Mutating an antibody Fv against an archaeal thioredoxin domain-containing protein

The target is a thioredoxin domain-containing protein from Archaea, possibly a single domain of it, and the binder is an antibody Fv. All structures and binding changes here come from a prediction model, and none is measured at the bench.

Target sequence: MTDAEPRVWIFYSSKTEPELLVFYADGLAYLKDNDIEMKVVDIAEDPDTARDYDVSSTPTVLIEKEGEIEEEFGVVSYLNGILEKENLKEIIEGKVED

Starting design: VH: QVQLQQSGAELVRPGTSVKISCKASGYTFEKKEMGWVKQRPGHGLEWIGDILPLLGIINYNEKFKGKATLTADTSSSTAYMQLSSLTSEDSAVYFCATMSIREAYWGQGTTLTVSS VL: DIQMTQSSSSFSVSLGDRTTITCKASEDISNSLAWFQQKPGNAPRLLISGASTLQTGVPSRFSGSGSGKDYTLSITSLQTEDVATYYCQQLRSYPLTFGGGTKLEIK

Numbering runs sequentially along each chain. Binder residues carry a VH or VL prefix, and all others belong to the target.

The starting Fv sits across a target strand and the helices beside it. On the strand, VH K31 forms a salt bridge with E71, while VH R102 forms one with E72. On the helices, VH E33 hydrogen-bonds to S77 and N80, VH L54 and VH L55 cover N87, E90 and I91, and CDR-L3 lies against V76, L79 and N80. CDR-L2 reaches the loop residue S56. This design is the current lead as the rounds begin.

Round 1 tries VL Y94Q in CDR-L3, a large predicted loss. The tyrosine rests on target L79 and hydrogen-bonds to N80, whereas with glutamine the model finds no convincing placement. Glutamine can still form hydrogen bonds, so the missing feature is probably the broad aromatic face.

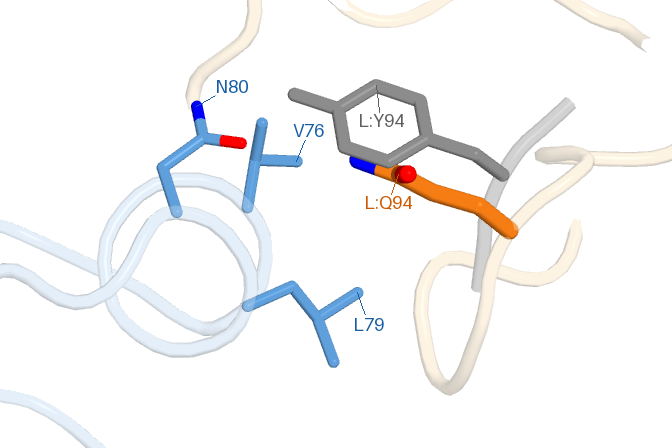
VL Y94Q near target V76, L79 and N80, with the old side chain in gray, the new one in orange and target residues in blue. The close-ups each come from a single predicted structure, whose polar contacts are dashed; the discussion ignores those that don't recur across predictions.

Round 2 makes VL S32M in CDR-L1, which ranks far worse. The serine only grazes target S57, T58 and V75, and the methionine variant has no reliable pose. A long side chain may not fit here, though there is no trustworthy structure to confirm it.

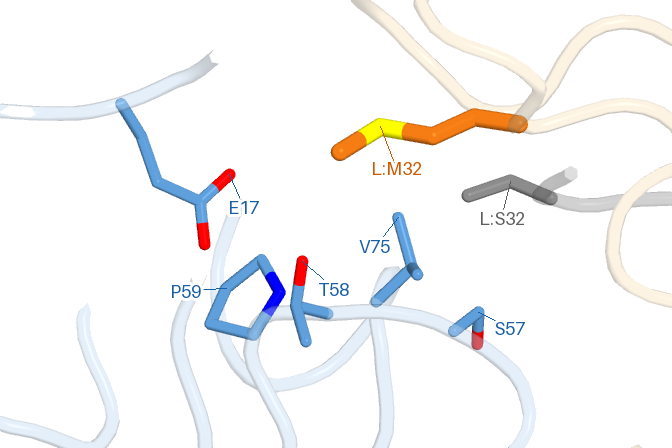
VL S32M with target E17, S57, T58, P59 and V75.

Round 3 pairs VH L52I in CDR-H2 with VL L91I in CDR-L3, for a predicted gain. VH I52 packs against target N80, which the leucine only brushed, and VL I91 keeps the contact with V76. Elsewhere, VH K32 gains contact with F73 and VH L54 with K95, while hydrogen bonds from VH E33 to N80 and from the VH I101 backbone to E72 disappear. Branching closer to the backbone may give a snugger fit on the helix, but neither mutation can be credited alone. Both enter the current lead.

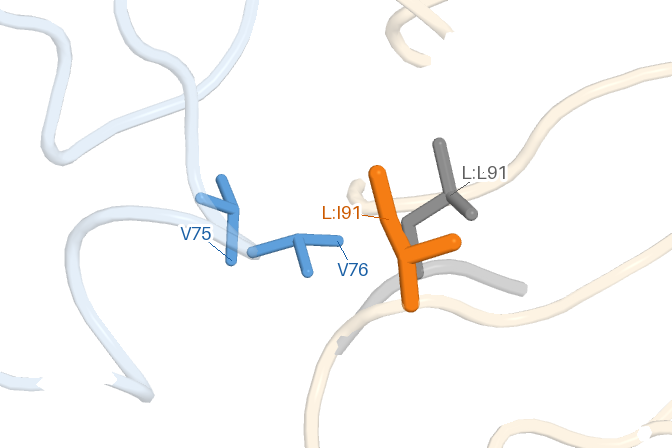
VL L91I beside target V75 and V76.

Round 4 combines VH N59D in CDR-H2 with VL Y94S, and the variant is far less likely to bind, by the model. Both original residues hydrogen-bond to target N80, and the tyrosine also lies against L79 and N80. The variant cannot be placed with confidence. Losing the ring could be enough, as round 1 suggests, so the effect of the added negative charge is unknown.

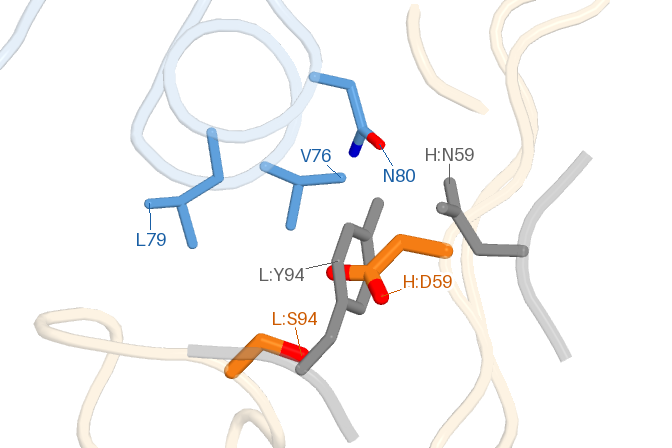
VL Y94S and VH N59D around target V76, L79 and N80.

In round 5, VL S32N is predicted to be advantageous. Asparagine turns the serine's glancing contact with target V75 into real packing. The VH I101 backbone regains its hydrogen bond to E72 and VL T53 settles against S56, although VL R92 loses its salt bridge to E17. Set beside the methionine result, this suggests room for a slightly larger polar side chain but not a long hydrophobic one. The current lead now carries VL S32N along with both isoleucines.

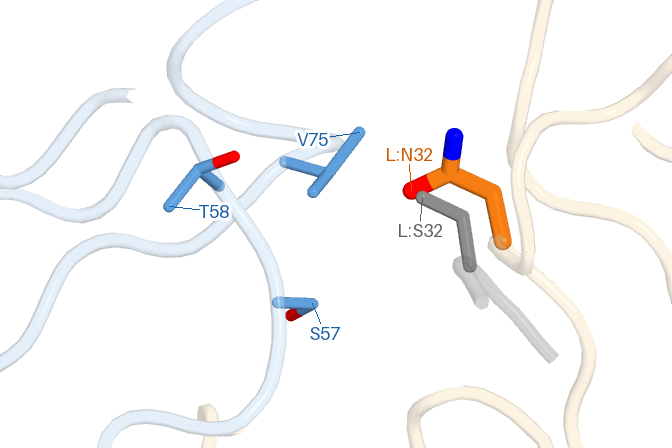
VL S32N with target S57, T58 and V75.

Round 6 introduces VH K31H in CDR-H1 and VL R92M in CDR-L3, and the pair ranks much worse. The lysine packs against target E71, F73 and I91, pairs its charge with E71 and hydrogen-bonds to the I91 backbone. Histidine still touches I91 and hydrogen-bonds to E71, but gives up the salt bridge, the backbone bond and F73. VL M92, like the arginine, only skims the target. The lysine seems the likelier source of the loss, although both mutations remove positive charge facing an acidic protein.

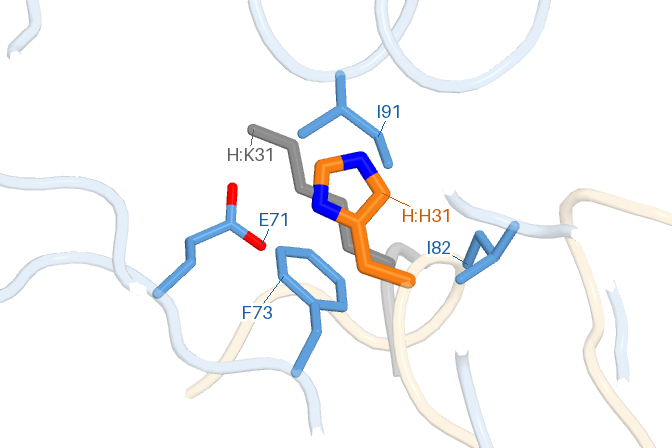
VH K31H among target E71, F73, I82 and I91.

Round 7 tests VH K31D alone, and it is predicted to be severely damaging. The Fv adopts a different pose, in which the aspartate contacts and hydrogen-bonds to target S13. In the original pose, this short acidic side chain would face E71 in place of the lysine's positive charge, which plausibly explains the move.

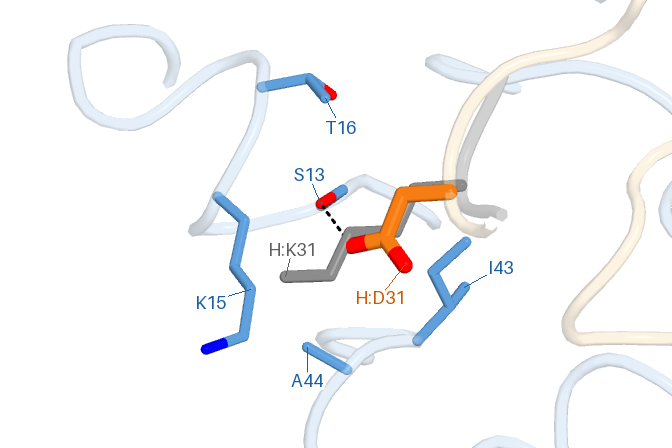
VH K31D with target S13, K15, T16, I43 and A44, the old binder laid onto the new pose.

Round 8, VL S93W in CDR-L3, gives a predicted loss. Tryptophan packs against target L79, which the serine hardly reaches, and VL Y94 picks up V76, while VL T53 loses its packing on S56. These contacts do not readily explain the result, and they show that more hydrophobic contact need not improve the prediction.

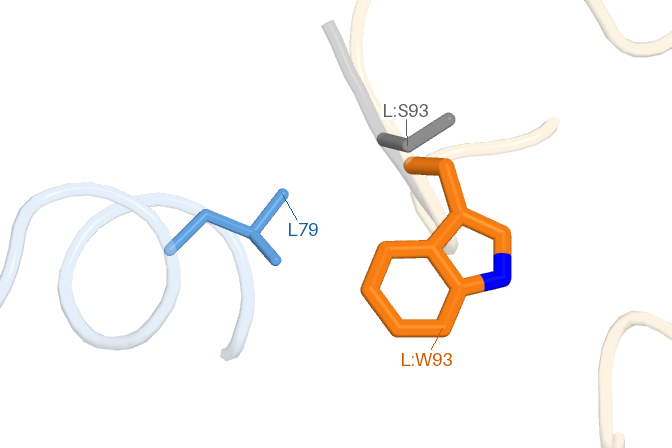
VL S93W next to target L79.

Round 9 shortens a CDR-H2 side chain with VH L55V, which ranks far worse. Leucine spans target N87 and E90, but valine reaches only N87. The packing of VH K32 on F73 and of VL T53 on S56 also goes. The leucine's extra length appears to help seat the Fv against this helix.

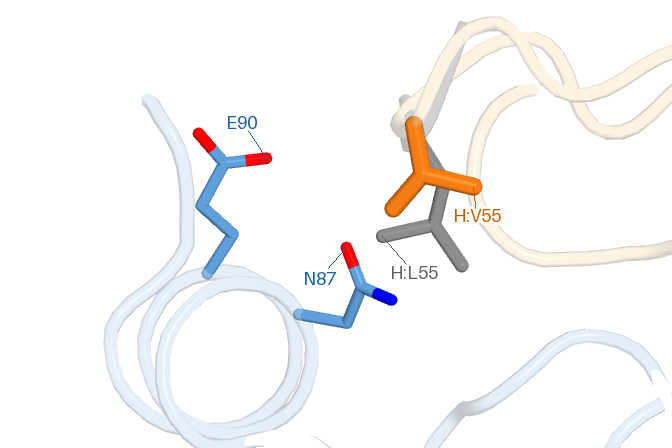
VH L55V against target N87 and E90.

Round 10 brings VH L54Y in CDR-H2 together with VH S100H in CDR-H3, and the model finds the variant less likely to bind. The leucine lies on target E90 and I91, whereas tyrosine contacts F73 and S77 instead, hydrogen-bonding to the latter. The histidine makes no consistent contact where serine had grazed E72. VH K31 also loses its hold on F73 and I91. The larger ring may unsettle this part of the interface, but the two mutations are not separated.

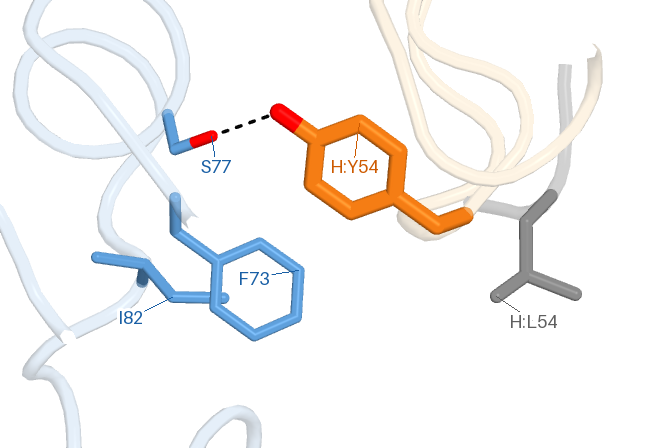
VH L54Y with target F73, S77 and I82, the old binder laid onto the new pose.

Round 11 joins VH K32N in CDR-H1 to VL Y94F, and the pair is predicted to be damaging. The lysine hydrogen-bonds to the target E72 backbone and packs against F73, while the shorter asparagine only brushes that strand. Phenylalanine covers V76, L79 and N80 but cannot make the tyrosine's hydrogen bond. New hydrogen bonds from VH T28 to E71 and VH D50 to N80 come with a weaker hold of VH E33 on S77. This round alone cannot say which mutation is responsible.

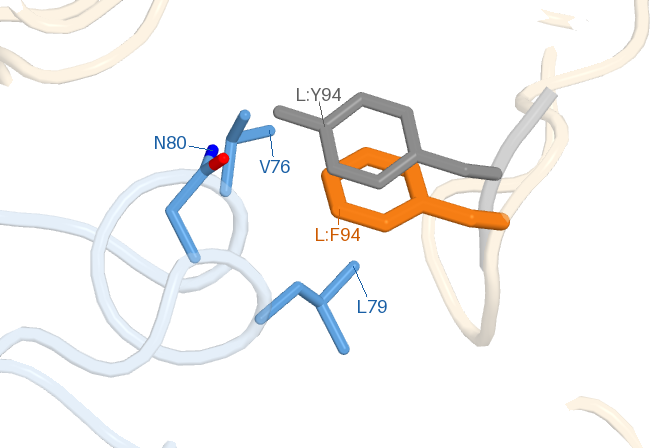
VL Y94F over target V76, L79 and N80.

In round 12, VH D50N in CDR-H2 ranks worse. The aspartate lightly touches target V76, and the asparagine lightly touches V76 and N80. So small a change in contacts leaves the loss unexplained, though the charge might help organize the Fv's own loops.

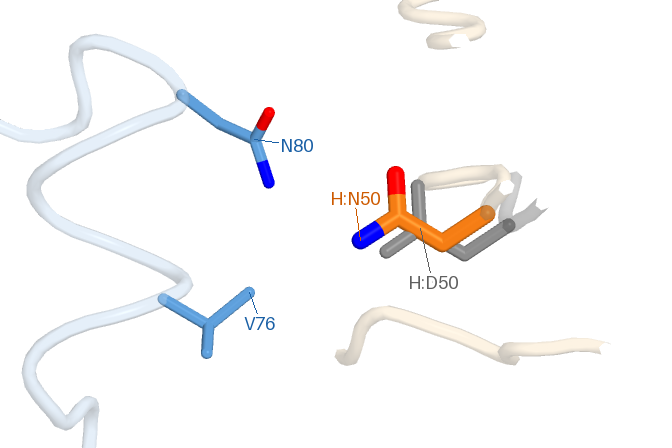
VH D50N near target V76 and N80.

Round 13 takes VL Y94F by itself, and it is predicted to be tolerated, ranking about level with the current lead. The ring keeps target L79 and N80 and adds V76, at the price of the hydrogen bond to N80. Elsewhere, VL contacts form with T16 and E17, while VH hydrogen bonds to the S77 backbone and E72 drop out. Together with the glutamine and serine variants, this implies that the ring matters more than the hydroxyl. It also points to VH K32N as the likely cost in round 11. The current lead keeps its tyrosine.

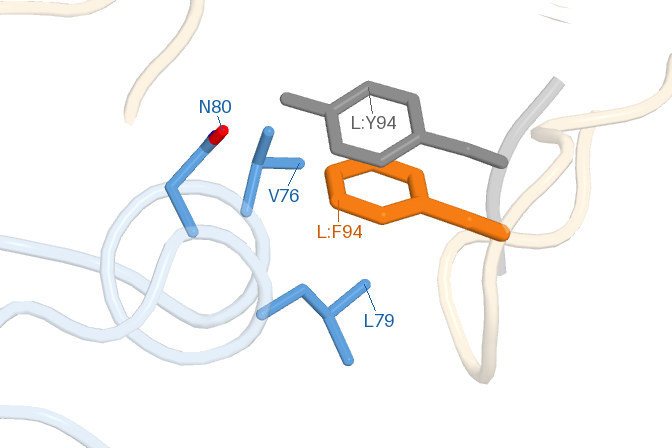
VL Y94F with target V76, L79 and N80.

Round 14 makes VH R102F in CDR-H3, a large predicted loss. Arginine forms a salt bridge with target E72 and a hydrogen bond to the Y53 backbone, and with phenylalanine the model settles on no dependable pose. A nonpolar ring can supply neither interaction, which is the likely reason.

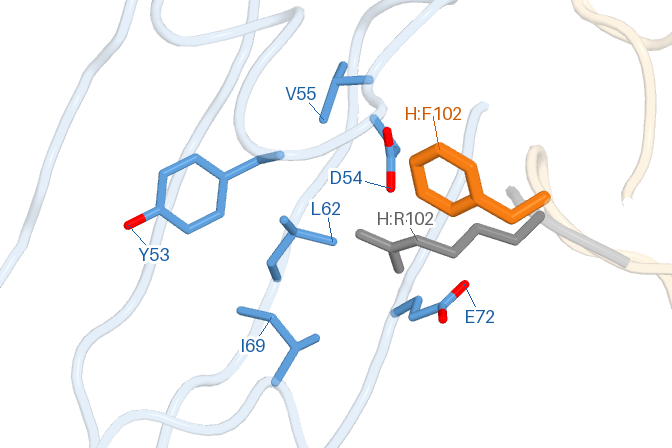
VH R102F with target Y53, D54, V55, L62, I69 and E72, the variant laid onto the earlier design's pose.

With VH L54T in round 15, the Fv is much less likely to bind, by the model. Leucine packs against target E90 and I91, but threonine only skims E90, and the neighboring VH L55 loses E90 as well. The two leucines seem to act as one hydrophobic patch. Neither this smaller residue nor the bulkier tyrosine of round 10 reproduces the leucine's fit.

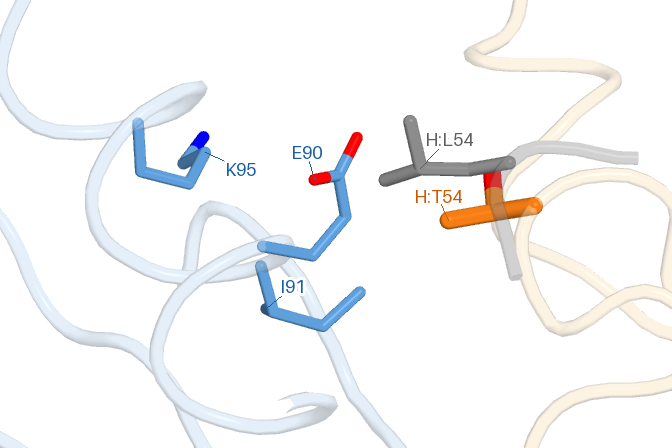
VH L54T beside target E90, I91 and K95.

Round 16 combines VH K31L with VL T53S in CDR-L2, and ranks worse. Leucine preserves packing on target E71 and F73 but loses the salt bridge and all contact with I91. Serine retains only a faint touch on S56, where threonine both packed and hydrogen-bonded. VH K32 takes over the salt bridge to E71 while letting go of F73, which may cushion the loss. Either mutation could contribute.

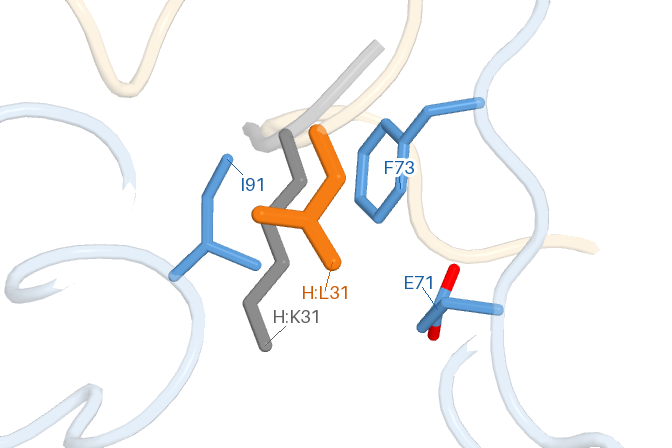
VH K31L among target E71, F73 and I91.

The best design is the current lead from round 5, carrying VH L52I, VL L91I and VL S32N. It ranks far better than the start, and its predicted interface is moderately confident.

Final design: VH: QVQLQQSGAELVRPGTSVKISCKASGYTFEKKEMGWVKQRPGHGLEWIGDIIPLLGIINYNEKFKGKATLTADTSSSTAYMQLSSLTSEDSAVYFCATMSIREAYWGQGTTLTVSS VL: DIQMTQSSSSFSVSLGDRTTITCKASEDISNNLAWFQQKPGNAPRLLISGASTLQTGVPSRFSGSGSGKDYTLSITSLQTEDVATYYCQQIRSYPLTFGGGTKLEIK

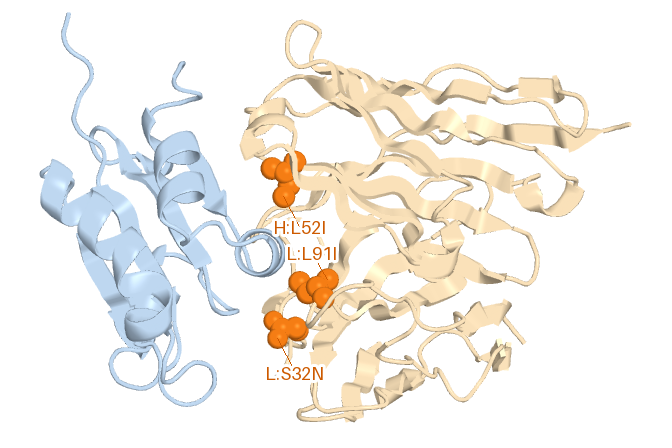
The whole final complex, with the target in pale blue, the binder in pale orange and side chains that differ from the start as orange spheres.

Against this target, the predictions favor long, positively charged side chains along the acidic strand: VH K31 at E71, VH R102 at E72 and, on less direct evidence, VH K32 at the E72 backbone and F73. The helical patch of N87, E90 and I91 is best served by leucines at VH 54 and 55. Target L79 and N80 call for an aromatic ring at VL 94, either tyrosine or phenylalanine. Isoleucines at VH 52 and VL 91, tested only together, suit N80 and V76, and a compact asparagine at VL 32 suits V75.

The predictions disfavor removing or reversing those positive charges, shortening the CDR-H2 leucines, replacing the VL 94 ring with a polar side chain, and neutralizing VH D50. They also argue against filling lightly contacting positions with large hydrophobic residues, such as methionine at VL 32 or tryptophan at VL 93.